Side-chain swaps in a minibinder against a hemerythrin-like protein

The target is a hemerythrin-like domain-containing protein from Gammaproteobacteria.

Target sequence: MSQEIVNQWRDKSNTELVQYVVERFHQRHRAQIPELKQLALKVEQVHDDHPQVPAGLAEHLDSMLHELESHMMKEEQILFPMLVRGIYPSGPISVMEEEHVQHDQELQHILAITNDLTPPEGACGTWQELYRGLRELVQDLNDHIELENTVLFVDSDTVPKHGEDFCCGSCQ

Starting binder sequence: SPSSISISILIDDLKFLIAFAEDVRELAKKIKETDSDSEESEEMREQLMIMAEFLIREMRPVLAQIEEMEEAEQ

Here is the predicted structure of the unmutated complex.
């Protein structure tokens, strides 16, 4: 997990951080995983008799995509708008953190069936491209989860974030 | 017929909704214990309305998906 990304965002507003998470990670994953699924399908079909073929990888990526899309939609439609308002619903946050544990387990499965993203000797260009892209996915998702768990989902203020102007017309 | 992935996603969505509903209930309890004329009470009531609106919005697509699964089994 990258401490550098956490340090970059520790003092930024939730509005800025939510926007960054959606653009840098959520949209990235929506593009990245379908492309990797297609590469996995090709590798599994062409090399179905290879003892090191990552059997089941395309199906796993498809399952991950569906689960991750549901997870990200709960964040984008419900949780992130509340965090921008300074509302930290502890129950829903805990559920999202539990789903992050599941996502980490799904990444560990990818590492297991790809031999830690190590292409076999003589692996074709598509196979090498697949494992390179998976390495990017693993790194991106680790950074994504770390940023959410340690910065965005944490109410860093010891004082509630209600200090914004509660402006009624008479208070300005 | 629904896949195991679809059922797993629905279970996760329901866990999220239940956790959210429990937080709504706890906030409602806090409001009852707070001076109704205070600024703090007004802020909590606004938060409650926001949370309730989001809860209802998320429940609708979950229900629609369950109804689609039930129809597909007929």
């Amino acid at each position: 997990m990258s401490q550098e990304i956490v340090n970059q965002w520790r003092d930024k507003s939730n509005t800025e951080l939510v926007q960054y998470v959606v653009e840098r990670f959520h949209q990235r994953h929506r593009a990245q995983i379908p492309e990797l699924k297609q590469l996995a399908l090709k590798v599994e079909q062409v090399h179905d008799d290879h003892p090191q073929v990552p059997a089941g990888l395309a199906e796993h990526l498809d399952s991950m995509l569906h689960e991750l899309e549901s997870h990200m939609m709960k964040e984008e439609q419900i949780l992130f708008p509340m965090l921008v308002r300074g509302i930290y619903p502890s129950g829903p946050i805990s559920v999202m953190e539990e789903e992050h544990v599941q996502h980490d387990q799904e990444l560990q499965h990818i590492l297991a069936i790809t031999n830690d993203l190590t292409p076999p000797e003589g692996a074709c260009g598509t196979w090498q491209e697949l494992y390179r892209g998976l390495r990017e996915l693993v790194q991106d998702l680790n950074d994504h989860i770390e940023l959410e768990n340690t910065v965005l989902f944490v109410d860093s203020d010891t004082v509630p974030k209600h200090g914004e102007d509660f402006c009624c017309g008479s208070c300005q | 017929s629904p896949s195991s992935i679809s059922i797993s996603i629905l279970i996760d969505d329901l866990k999220f909704l239940i956790a959210f509903a429990e937080d709504v209930r706890e906030l409602a309890k806090k409001i009852k214990e707070t001076d109704s004329d205070s600024e703090e009470s007004e802020e909590m009531r606004e938060q409650l309305m926001i949370m309730a609106e989001f809860l209802i919005r998320e429940m609708r697509p979950v229900l629609a998906q369950i109804e689609e699964m039930e129809e597909a089994e007929q």

All structures and changes in binding described here come from computation, not from measurement.

1. What does p.Asp23Gln do in the binder's first helix, where Asp23 hydrogen-bonds to the backbone of target Ser90 and Gly91? Predicted affinity falls, and the starting design remains the incumbent, the best so far. Glutamine keeps those bonds and adds contacts with target Pro89 and Ser90, so the contacts do not explain the loss.

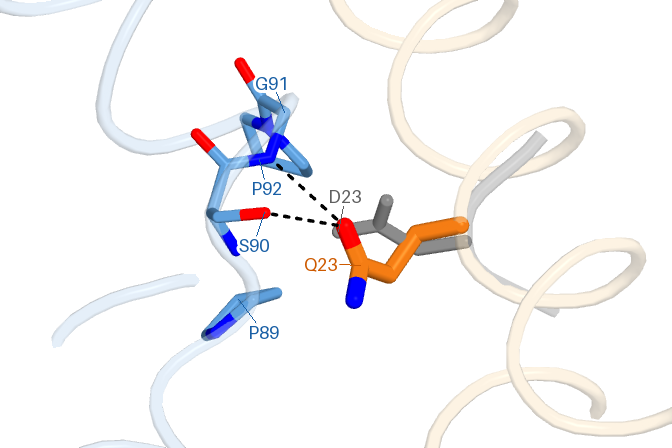
The p.Asp23Gln swap, old side chain gray and new orange, with target Pro89, Ser90, Gly91 and Pro92 in blue. Dashes in these pictures mark polar contacts in a single prediction; the description keeps to bonds found in a majority of the models.

2. What happens with p.Asp13Gly, p.Phe16Thr and p.Glu39Arg together? In the first helix, Asp13 hydrogen-bonds to target Ser70 and salt-bridges to Lys74, while binder Phe16 lies against target Lys74, Ile78, Pro92, Val95 and Met96. Glu39, in the binder's second helix, has no steady contact. Predicted affinity falls sharply, and the incumbent stays. The mutant cannot be placed reliably on the target, plausibly because it loses both an aromatic anchor and a charge pair.

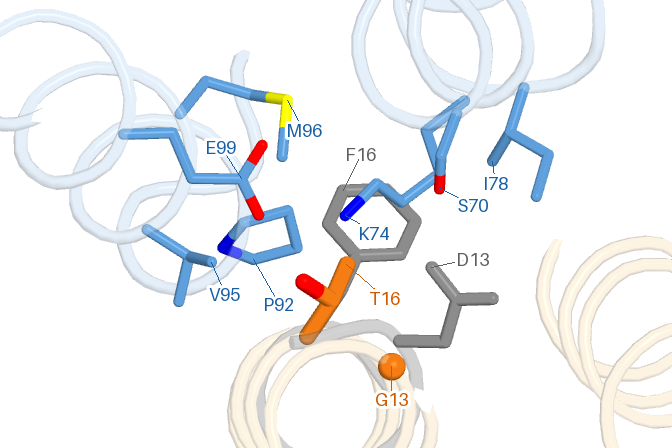
The p.Phe16Thr and p.Asp13Gly swaps, overlaid on the incumbent's pose near target Ser70, Lys74, Ile78 and Met96.

3. How do p.Asp23Asn, p.Glu39Lys and p.Arg57Gln fare? Binder Asp23 bonds to the target backbone at Ser90 and Gly91, second-helix Arg57 does so at Gln77, and binder Glu39 lacks a steady partner. Predicted affinity is about level, so none is kept. Asparagine retains its backbone bonds and adds contacts with target Pro89 and Ser90, while glutamine trades its bond for packing against target Ile78. Small gains and losses may cancel.

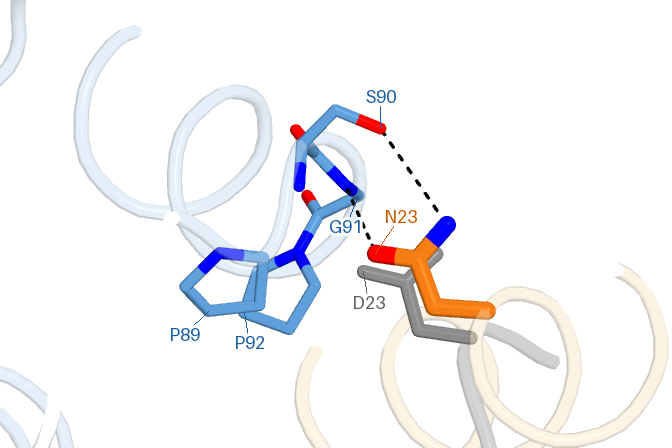
The p.Asp23Asn swap beside target Pro89, Ser90, Gly91 and Pro92.

4. What follows from p.Phe54Trp, p.Arg57Ala and p.Glu58Arg in the second helix? The phenylalanine touches target Ile78 and Met82, the arginine bonds to the backbone of target Gln77, and the glutamate meets target Ile78. Predicted affinity falls, leaving the incumbent in place. No dependable bound arrangement emerges; extra bulk, a lost hydrogen bond or positive charge near target Lys74 could each contribute.

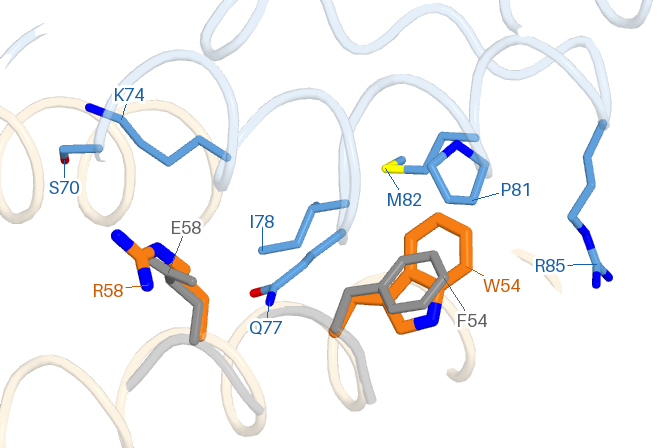
The p.Phe54Trp and p.Glu58Arg swaps near target Lys74, Gln77, Ile78 and Met82.

5. What comes of p.Asp12Lys, where the first helix holds an aspartate near the similarly negative target Glu99? Predicted affinity rises sharply, and this mutant becomes the incumbent. The lysine forms a salt bridge with target Glu67, rests against Glu99 and hydrogen-bonds to Gln102; binder Glu58 also reaches target Lys74. Turning repulsion into attraction at this acidic patch probably accounts for the gain.

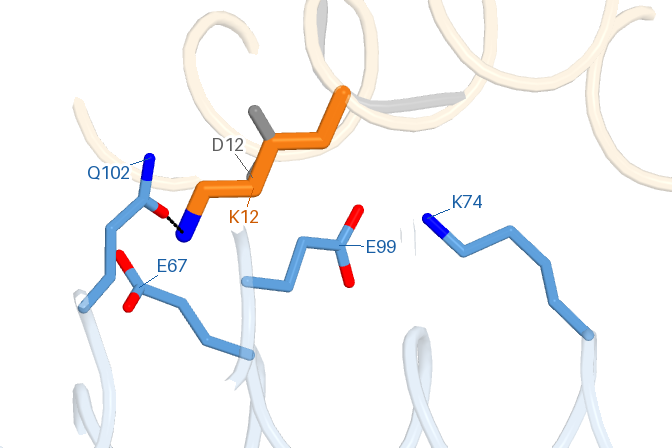
The p.Asp12Lys swap among target Glu67, Lys74, Glu99 and Gln102.

6. Does p.Arg57Lys matter, given that the arginine hydrogen-bonds to the backbone of target Gln77? Predicted affinity rises, and the swap is carried forward. Lysine preserves that bond, adds one to the Gln77 side chain and leans on target Ile78. With the charge unchanged, its smaller tip may simply fit better.

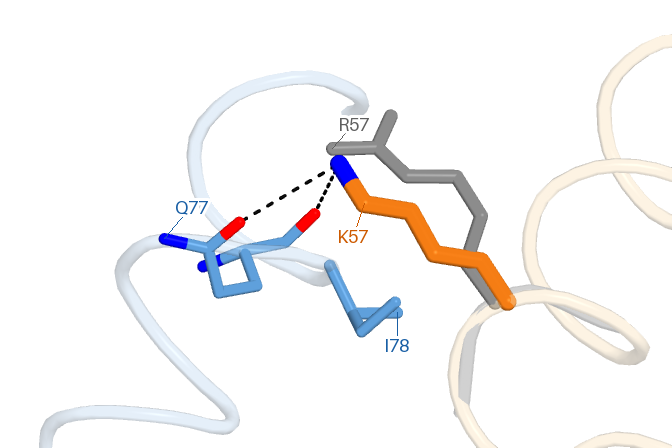
The p.Arg57Lys swap beside target Gln77 and Ile78.

7. How does p.Phe20Trp play out, where the first helix sets a ring against target Ile78, Met82 and Pro92? There is a steep fall in predicted affinity, and the incumbent stands. Tryptophan keeps those partners and adds target Pro89, but binder Lys57 loses its backbone bond and its packing on target Ile78, and binder Glu58 leaves target Lys74. The larger ring may push the second helix out of position.

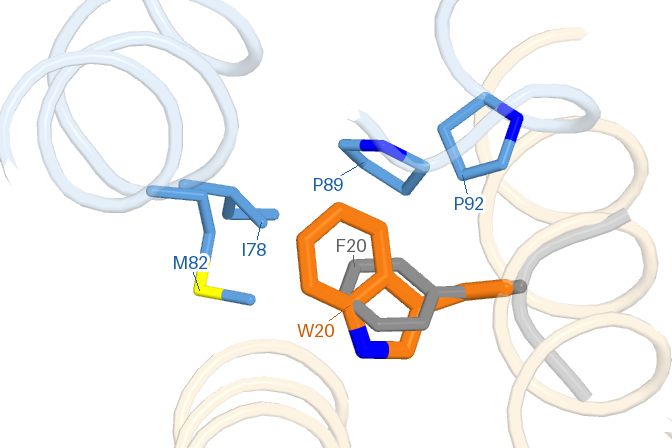
The p.Phe20Trp swap with target Ile78, Met82, Pro89 and Pro92.

8. What about p.Ile5Gln, early in the first helix, where isoleucine touches target Ser63 and Glu67? Predicted affinity hardly moves, and the swap is not retained. Glutamine hydrogen-bonds to the backbone and side chain of target Ser63 but leaves Glu67. At this edge, the new bonds may merely replace bonds to water.

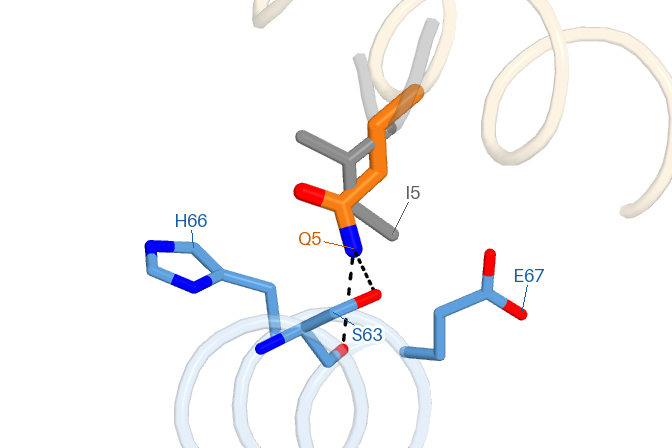
The p.Ile5Gln swap near target Ser63, His66 and Glu67.

9. And p.Ile5Val, which shortens that same side chain beside target Ser63 and Glu67? The mutant roughly matches the incumbent in predicted affinity and does not replace it. Valine touches only target Ser63, while binder Ile9 gains target Ser70. Position 5 seems to contribute little.

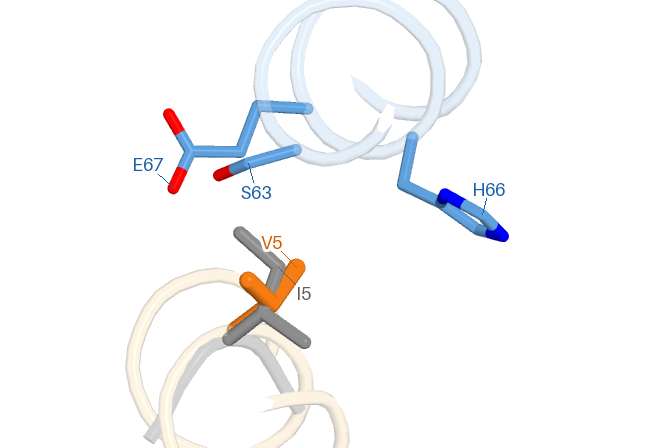
The p.Ile5Val swap near target Ser63, His66 and Glu67.

10. What results when p.Phe20Asp puts a small acid in place of the ring touching target Ile78, Met82 and Pro92? Predicted affinity is essentially unchanged, and Phe20 stays. Aspartate retains only target Pro92, and binder Ile5 and Glu58 each lose some packing. The contacts do not explain this tolerance, which suggests that the ring is dispensable.

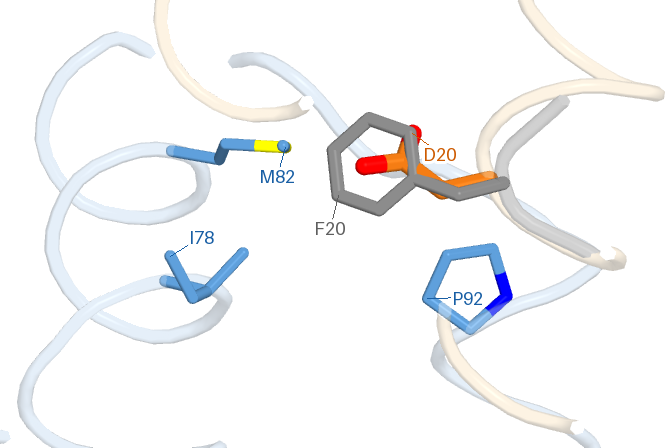
The p.Phe20Asp swap with target Ile78, Met82 and Pro92.

11. What is the effect of p.Pro61Ile, at a second-helix position with no steady target contact? Predicted affinity rises, giving a new incumbent. Isoleucine reaches target Gln77, and binder Asp23 gains a hydrogen bond to target Ser90, while packing elsewhere is both gained and lost. Proline interrupts a helix's backbone hydrogen bonding, so a more regular helix may matter as much as the new contact.

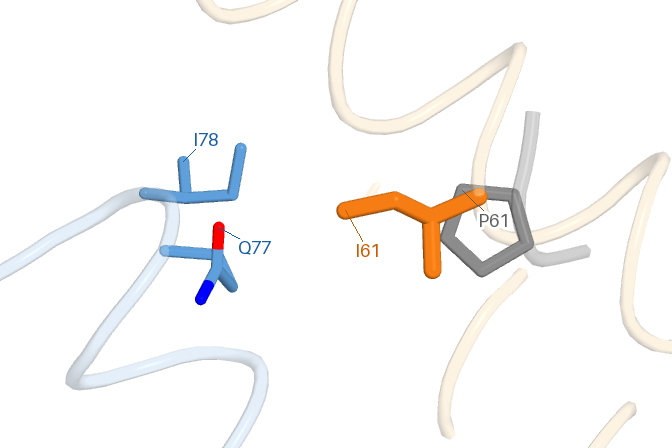
The p.Pro61Ile swap beside target Gln77 and Ile78.

12. Where do p.Lys12Glu, p.Asp23Glu and p.Ile61Val lead? The lysine engages target Glu67, Glu99 and Gln102, the aspartate bonds to target Ser90 and Gly91, and the isoleucine touches target Gln77. Predicted affinity falls a long way, and the mutant is dropped. Binder Glu23 keeps its bonds and Val61 loses contact, while Glu12 now sits near the target's negative Glu67 and Glu99. That repulsion is the likeliest cause, consistent with mutant 5, though it is not isolated here.

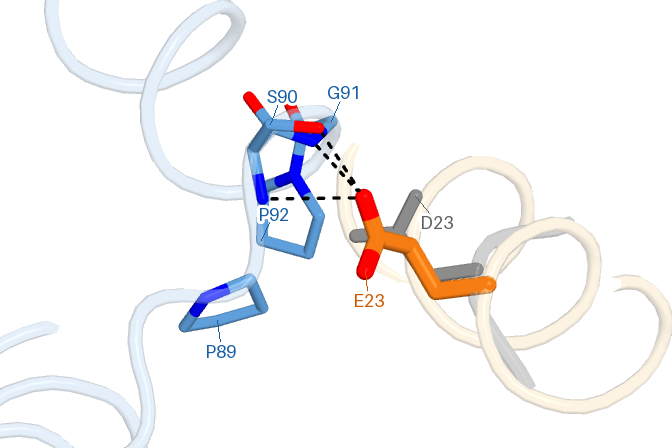
The p.Asp23Glu swap beside target Pro89, Ser90, Gly91 and Pro92.

13. Do p.Ile5Arg, p.Ala64Gly and p.Met69Ile shift anything? Binder Ile5 now touches only target Ser63, and the other two, in the second helix, have no steady partners. Predicted affinity stays about where it was, as does the incumbent. Arginine salt-bridges to target Asp62 and hydrogen-bonds to His66, while binder Ile9 loses target Ser70. Exposure to water may blunt the new bonds.

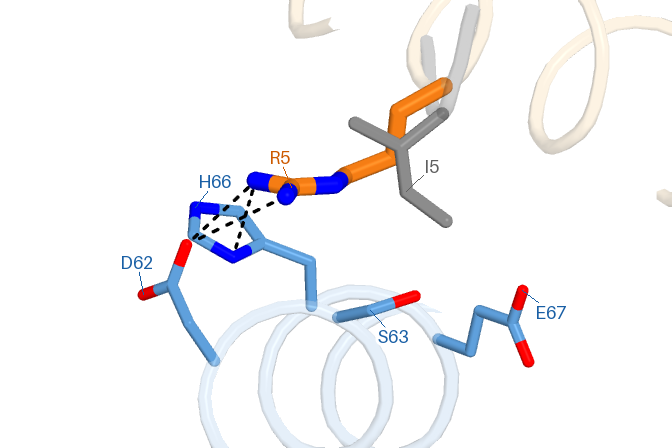
The p.Ile5Arg swap near target Asp62, Ser63, His66 and Glu67.

14. How does the binder respond to p.Phe16Ile, p.Phe20Met and p.Met51Phe? Its two rings cover the target's hydrophobic patch of Ile78, Met82, Pro92, Val95 and Met96, and its second-helix Met51 meets target Met82 and Ile87. Predicted affinity falls heavily, so the incumbent continues. The mutant's placement is too uncertain to assign contacts. As in mutant 2, losing Phe16 is a suspect, but the accompanying swaps could share the blame.

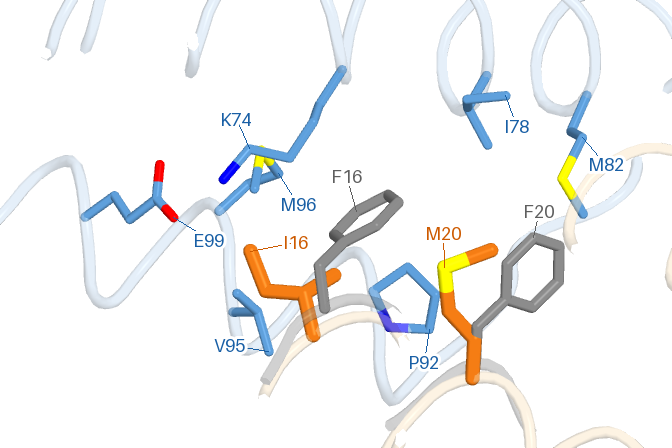
The p.Phe16Ile and p.Phe20Met swaps, overlaid on the incumbent's pose near target Ile78, Met82, Pro92 and Met96.

15. What do p.Ser8Arg, p.Phe54Leu and p.Glu58Met bring? The first-helix serine just grazes target Glu67, the phenylalanine lies on target Ile78, Pro81 and Met82, and the glutamate touches target Ile78. Predicted affinity rises, and all three enter the incumbent. Arginine salt-bridges to target Glu67, leucine keeps target Ile78 and Met82, and methionine spans target Lys74 and Ile78. Binder Lys57 loses its backbone bond. Better charge pairing and nonpolar packing may both help, though no swap can be credited alone.

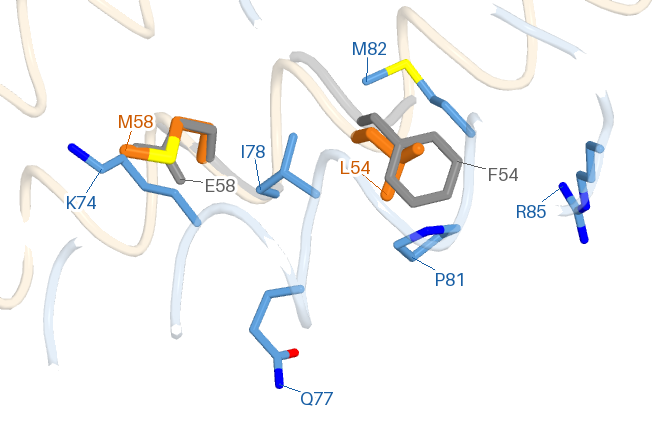
The p.Phe54Leu and p.Glu58Met swaps near target Lys74, Ile78, Pro81 and Met82.

16. What does p.Ile61Thr change, now that the isoleucine rests on target Met73? Little happens to predicted affinity, and Ile61 remains. Threonine has no steady contact, which suggests that the earlier gain here owes more to removing proline than to packing.

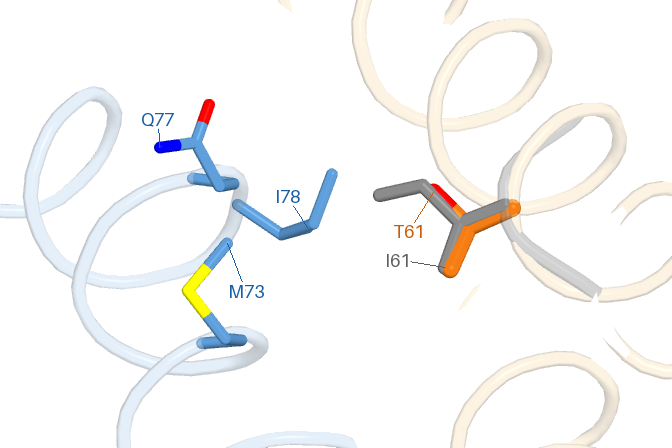
The p.Ile61Thr swap beside target Met73, Gln77 and Ile78.

17. How do p.Ile5Arg, p.Phe20Leu and p.Glu68Asp turn out? The isoleucine touches target Ser63 and Glu67, the ring meets target Ile78, Met82 and Pro92, and the second-helix glutamate has no steady partner. Predicted affinity holds about even, and the incumbent is retained. Arginine salt-bridges to target Asp62, while leucine gives up target Ile78. Both positions have tolerated swaps before, so these contacts may count for little.

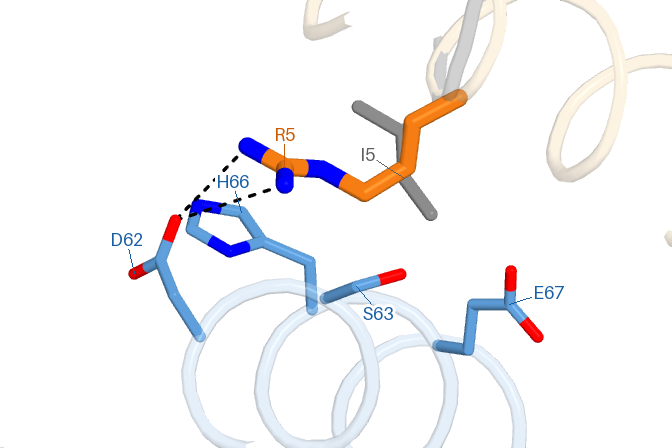
The p.Ile5Arg swap with target Asp62, Ser63, His66 and Glu67.

The best design overall is mutant 15, with predicted affinity far above the start and a confidently modelled interface. It carries p.Ser8Arg, p.Asp12Lys, p.Phe54Leu, p.Arg57Lys, p.Glu58Met and p.Pro61Ile.

Final sequence: SPSSISIRILIKDLKFLIAFAEDVRELAKKIKETDSDSEESEEMREQLMIMAELLIKMMRIVLAQIEEMEEAEQ

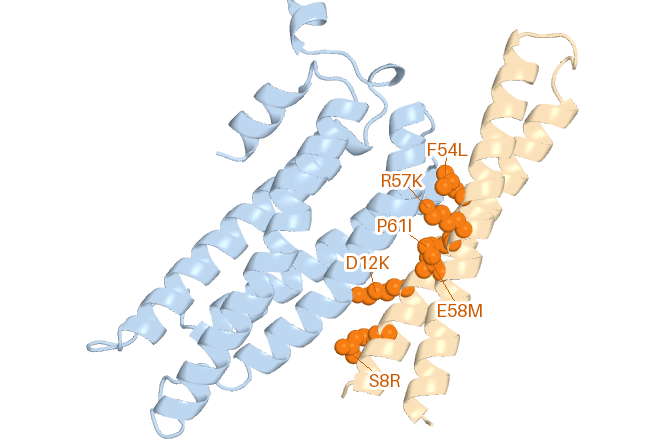
The final complex, target pale blue and binder pale orange, with side chains that differ from the start as orange spheres.

What does this target want from a binder? The predictions most clearly favor positive charge facing target Glu67 and Glu99: lysine at binder position 12, possibly helped by arginine at 8. They also favor keeping binder Phe16 on the hydrophobic patch and Asp13 paired with target Lys74, although neither is tested alone. A short hydrogen-bonding side chain suits position 23. On the second helix, they favor lysine at 57, a residue other than proline at 61 and, less certainly, nonpolar side chains at 54 and 58 around target Ile78.

Binder position 5 accepts varied chemistry, and 20 tolerates smaller residues. The predictions argue against an acid at 12, tryptophan at 20 and glutamine at 23; the last two add local contacts yet lower predicted affinity.